Design of a nanobody against a bacterial cupin domain-containing protein

The target is a bacterial cupin domain-containing protein with the sequence: MSASIFTHLDDNHPGPWNPHPAFTGVSLKATLCGADTNNAFSAHLVRIDPGCVIGMHTHETQCELHEVAEGSGQCVLAGEVLDYAPGVSAVMPVGAAHEVRAGKNGLKILAKFVPPLV

The starting nanobody, numbered sequentially rather than by an antibody scheme, is: EVQLQESGGGLVQAGGSLRLSCAASGRTSSTNTMGWFRQAPGKEREFVAEIYLGTSVTYYADSVKGRFTISRDNAKNTVYLQMNSLKPEDTAVYYCAARKDIFSPLDYWGQGTQVTVSS

All structures and binding effects described here are computed predictions, not experimental measurements.

(1) The first candidate carries K100V in the binder's CDR3, where the lysine only grazes target L117. Predicted affinity falls, and the starting design remains the running best. The variant cannot be placed reliably on the target. So marginal a contact does not explain the loss, although a β-branched valine may suit the loop's conformation less well.

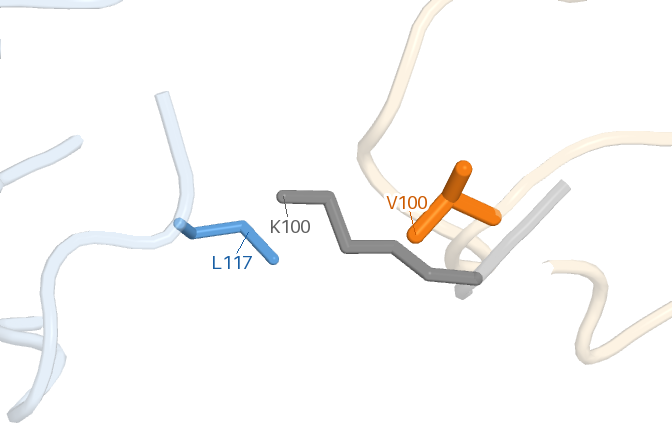
K100V beside target L117, with the old side chain in gray, the new one in orange and target residues in blue. Here and below, any dashes link polar atoms that lie close in one sampled model; the text counts only contacts that most of the models share.

(2) Y52E+Y59H replaces two CDR2 tyrosines. Binder Y52 lies against target T58 and E60 and hydrogen-bonds to the T58 backbone, while binder Y59 contacts target F23, M56 and H57 and bonds to the M56 backbone. The modelled interaction gets much stronger, and this candidate becomes the running best. E52 keeps the backbone bond, adds one to the side chain of target T58 and rests against target H57. Binder H59 retains only F23, but binder F37 gains target P21, and binder I102 gains target H20 and H57. The smaller residues may let the binder sit closer, though this candidate cannot divide the credit between them.

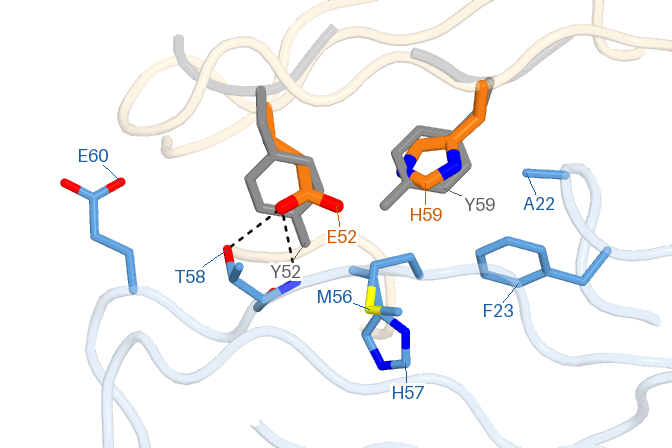
Y52E+Y59H with target A22, F23, M56, H57, T58 and E60.

(3) P105I alters a CDR3 proline that rests on target V118. The edit is predicted to impair binding severely and is dropped. Isoleucine finds no lasting partner, and binder I102 loses its packing against target H20, although binder H59 picks up target G55. The proline's rigid ring probably helps hold CDR3 in shape.

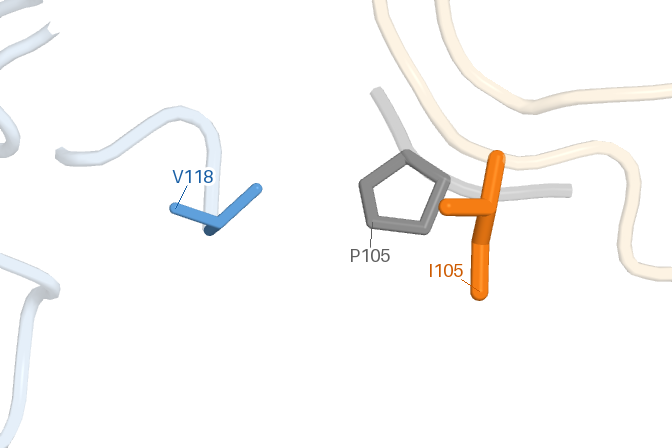
P105I beside target V118.

(4) E52S shortens the CDR2 glutamate that touches target H57 and hydrogen-bonds to the backbone and side chain of target T58. The modelled interaction gets weaker, so E52 stays. Serine bonds to target E60 instead, and binder I102 no longer packs against target H20. The new bond apparently cannot make up for the lost hold on T58.

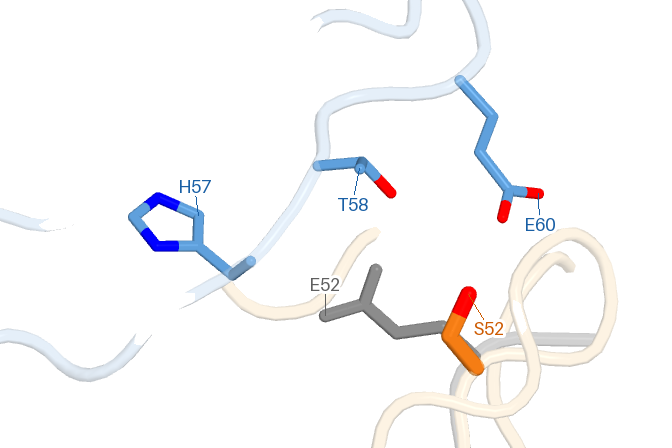
E52S with target H57, T58 and E60.

(5) T33W enlarges a CDR1 threonine that has no consistent contact with the target. Predicted affinity rises, making this the running best. The tryptophan lies against target H57, while binder E52 shifts its packing from that histidine to target T58. Binder V57 gains target M56 and binder H59 gains target G55, whereas binder F103 loses target F23 and binder P105 loses target V118. A broad indole is a good partner for a histidine ring and probably covers surface that threonine cannot reach.

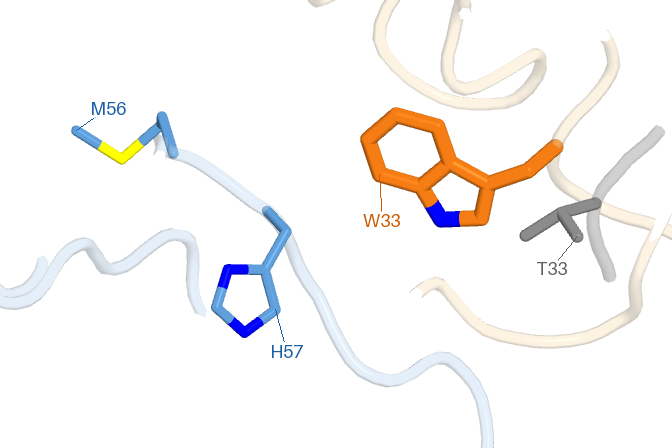
T33W with target M56 and H57.

(6) E52S is tried again with W33 in place, the glutamate's packing and hydrogen bonds now all directed at target T58. This time predicted affinity falls steeply, and the edit is discarded. Serine merely brushes target E60, and binder F103 regains target F23. The lack of a substitute hydrogen bond may explain why the same edit costs more in this background.

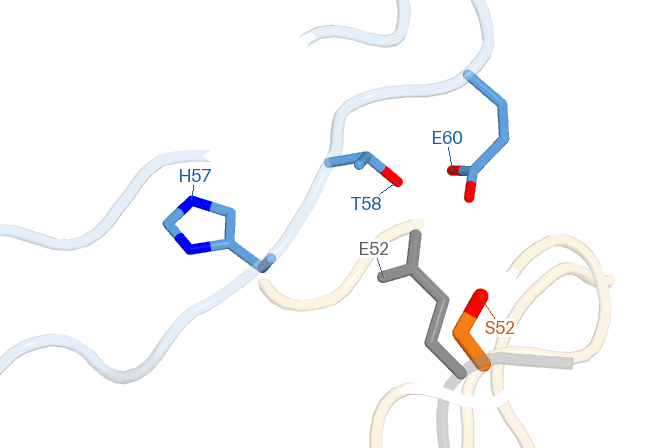
E52S in the W33 background, with target H57, T58 and E60.

(7) T55H changes a CDR2 threonine at the fringe of target T58. It is predicted to impair binding, leaving the running best unchanged. The histidine makes fuller contact with T58, so the contacts do not account for the result.

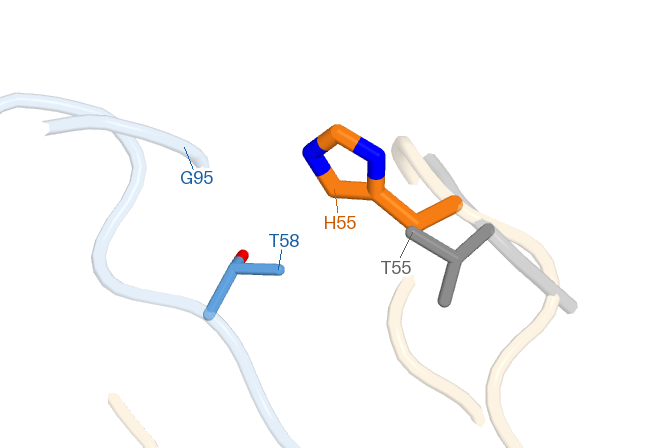
T55H with target T58 and G95.

(8) R99K+L106F edits two CDR3 residues, an arginine that skims target H20, P21 and A22 and a leucine that skims P21. Predicted affinity is essentially unchanged, and the pair is not adopted. K99 lightly touches H20, F106 lightly touches P21, and binder N32 gains a hydrogen bond to target E60. Both edited positions remain peripheral, which may be why they tolerate these fairly conservative replacements.

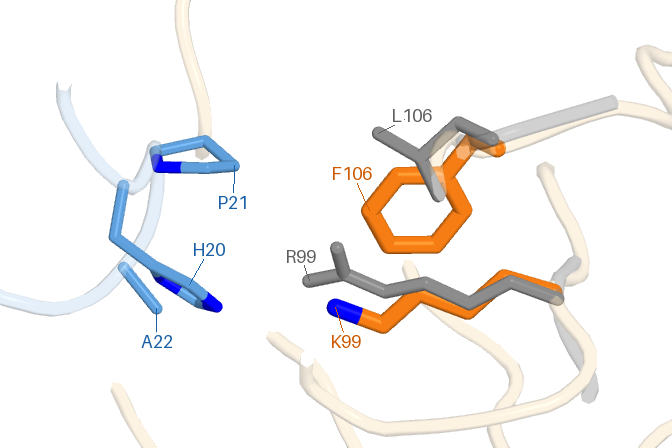
R99K+L106F with target H20, P21 and A22.

(9) V57A+D101Q trims a CDR2 valine that contacts target M56 and replaces a CDR3 aspartate that hydrogen-bonds to target H59 and lies against it and L117. The modelled interaction gets far weaker, and neither edit is kept. No dependable binding arrangement emerges. Alanine offers the methionine less nonpolar surface, and the longer, neutral glutamine may fit the histidine poorly; either edit could be responsible.

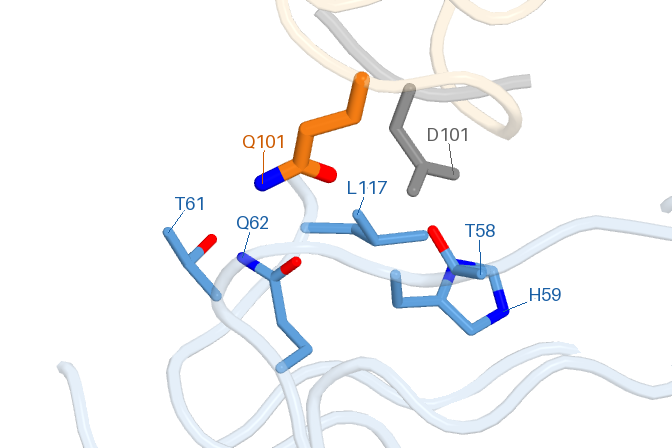
D101Q overlaid on the earlier design's pose, with target T58, H59, T61, Q62 and L117.

(10) H59Y restores the original CDR2 tyrosine. In the running best, binder H59 contacts target F23, G55 and M56 and hydrogen-bonds to the M56 backbone. Predicted affinity falls, so the histidine is retained. Tyrosine preserves the bond and the F23 and G55 contacts, and binder F103 regains F23, but neither Y59 nor binder V57 packs against M56. The smaller ring seems to let CDR2 fit more snugly around that methionine.

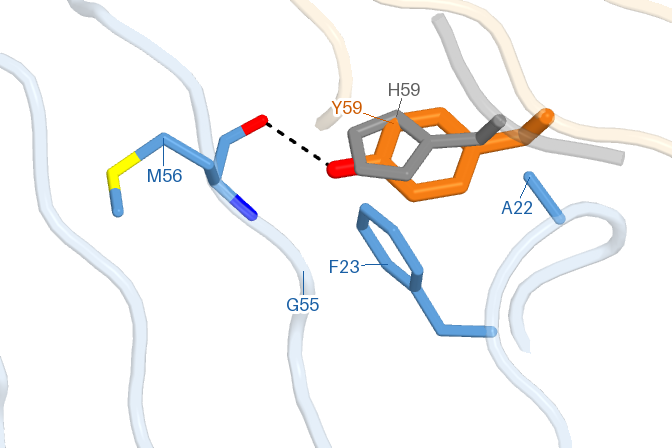
H59Y with target A22, F23, G55 and M56.

(11) D101F+F103N changes the middle of CDR3, where D101 engages target H59 and L117, and F103 nestles among target H20, L28, I54, H57 and H59. The pair is predicted to impair binding greatly and is set aside. The binder's position becomes uncertain. One edit removes a hydrogen-bonding carboxylate, and the other puts a small polar amide into a site lined by rings and aliphatic side chains. Both are plausible causes, and they cannot be separated here.

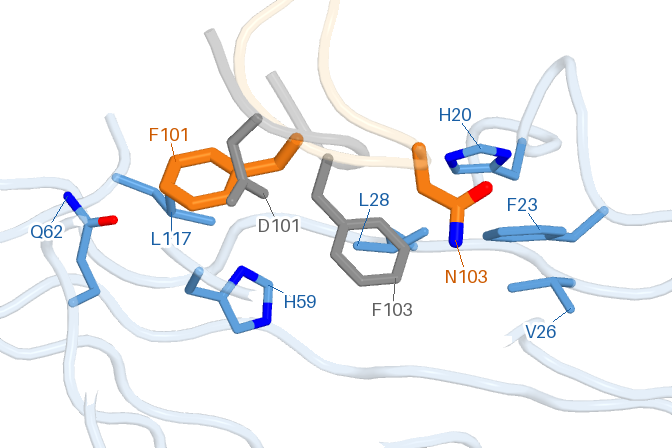
D101F+F103N overlaid on the earlier design's pose, with target H20, F23, V26, L28, H59, Q62 and L117.

(12) N32S+V57F replaces a CDR1 asparagine lying against target E60 and the CDR2 valine lying against target M56. The modelled interaction gets stronger, and both edits enter the running best. S32 hydrogen-bonds to E60, while F57 keeps M56 and extends to target H57 and A97. A hydroxyl suits the carboxylate and a phenyl ring covers more surface than valine, so either or both may contribute.

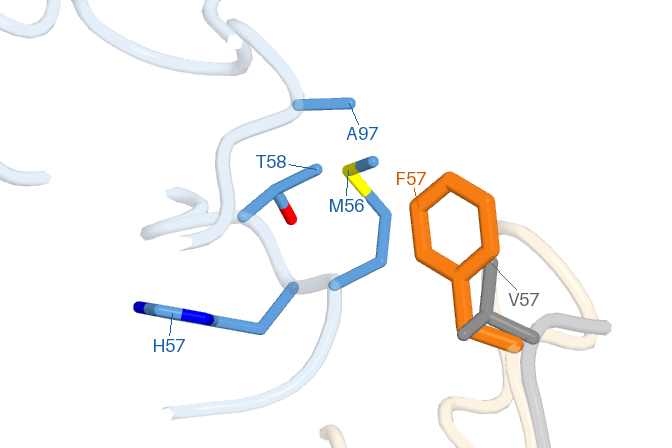
V57F with target M56, H57, T58 and A97.

(13) S32G+T55V removes hydroxyls from the CDR1 serine bonded to target E60 and the CDR2 threonine that grazes target T58. Predicted affinity drops sharply, and the running best stands. The model finds no convincing placement. Glycine cannot make the side-chain bond and may loosen CDR1, but valine could also be at fault, since the earlier replacement of T55 was unfavorable too.

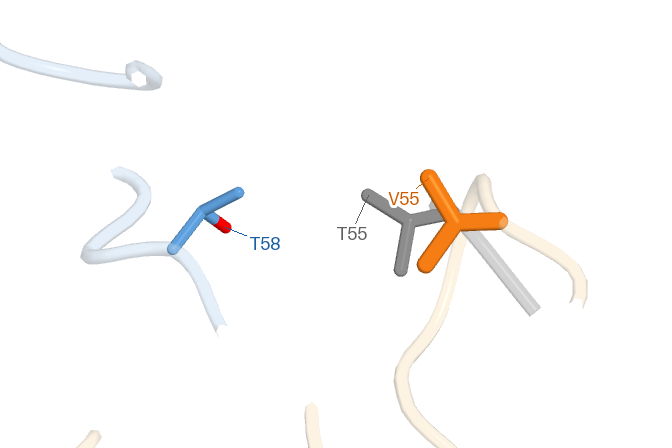
T55V overlaid on the earlier design's pose, with target T58.

(14) E52Y returns the starting tyrosine in place of the CDR2 glutamate that rests on and bonds to target T58. The modelled interaction gets much weaker, and E52 is kept. No reliable complex is predicted, although tyrosine was accommodated in the starting design. It lacks the carboxylate and may now also be crowded by binder W33 and F57.

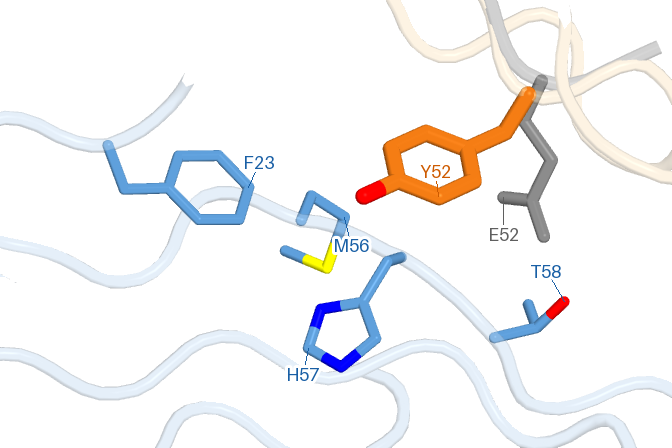
E52Y overlaid on the earlier design's pose, with target F23, M56, H57 and T58.

(15) E52T puts a short, branched residue at the same CDR2 position, where glutamate holds target T58. Predicted affinity falls a long way, and the edit is not carried forward. The binding geometry is left unresolved. Like serine, threonine is uncharged and probably too short to reproduce the glutamate's hydrogen bonds.

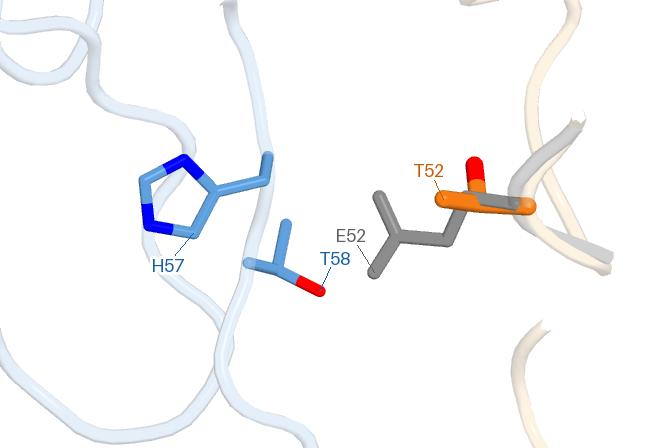
E52T overlaid on the earlier design's pose, with target H57 and T58.

(16) E52D+F57L shortens the glutamate bonded to target T58 and replaces the CDR2 phenylalanine spanning target M56, H57 and A97. Together the edits are predicted to impair binding heavily, and neither is retained. The variant has no well-defined position on the target. Aspartate keeps the charge with less reach, which suggests that length matters, but the loss of the aromatic ring could equally explain the result.

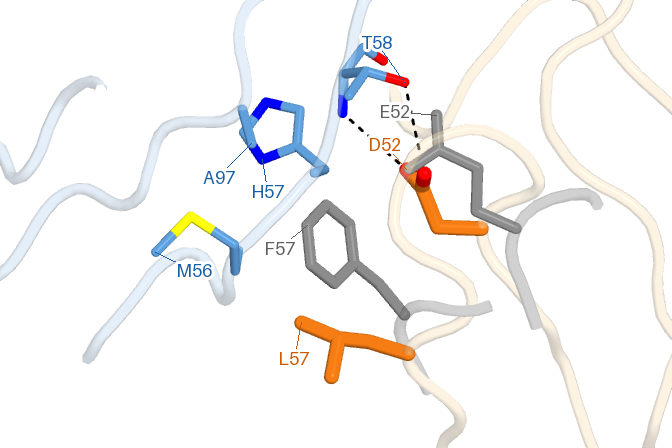
E52D+F57L with target M56, H57, T58 and A97.

The best design overall is candidate 12, which carries N32S+T33W+Y52E+V57F+Y59H. It has a confidently modelled interface and much higher predicted affinity than the starting nanobody.

Its sequence is: EVQLQESGGGLVQAGGSLRLSCAASGRTSSTSWMGWFRQAPGKEREFVAEIELGTSFTHYADSVKGRFTISRDNAKNTVYLQMNSLKPEDTAVYYCAARKDIFSPLDYWGQGTQVTVSS

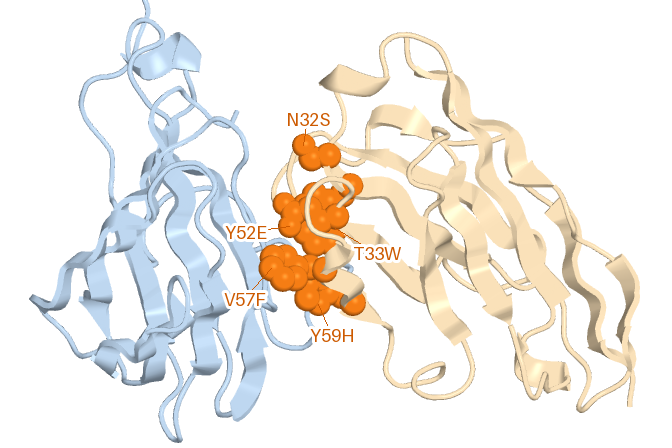
The whole final complex, with the target in pale blue, the binder in pale orange and side chains that differ from the start as orange spheres.

The predictions favor a binder that grips the target loop from G55 to E60. The clearest requirement is glutamate at binder position 52, whose length and carboxylate appear suited to both the backbone and side chain of target T58. Around it, the favored binder residues are a large aromatic W33 against target H57 and a compact H59 against target F23, G55 and M56. The small hydrogen-bond donor S32, facing target E60, and the aromatic F57, over target M56, H57 and A97, are supported only as a pair.

The rest of the modelled interface rests on unchanged residues. In CDR3, acidic D101 bonds to target H59, nonpolar I102 contacts target H20, F23 and H57 and bonds to H20 through its backbone, and aromatic F103 reaches target L28 and I54 among the histidines. Framework F37 and F47 cover target P21, with F47 also meeting A22. The predictions argue against serine, threonine or tyrosine at binder position 52, tyrosine at 59, and, on the evidence of paired edits only, replacing D101 or F103. They also favor leaving binder T55, K100 and P105 alone, since a residue that hardly meets the target can still be costly to change.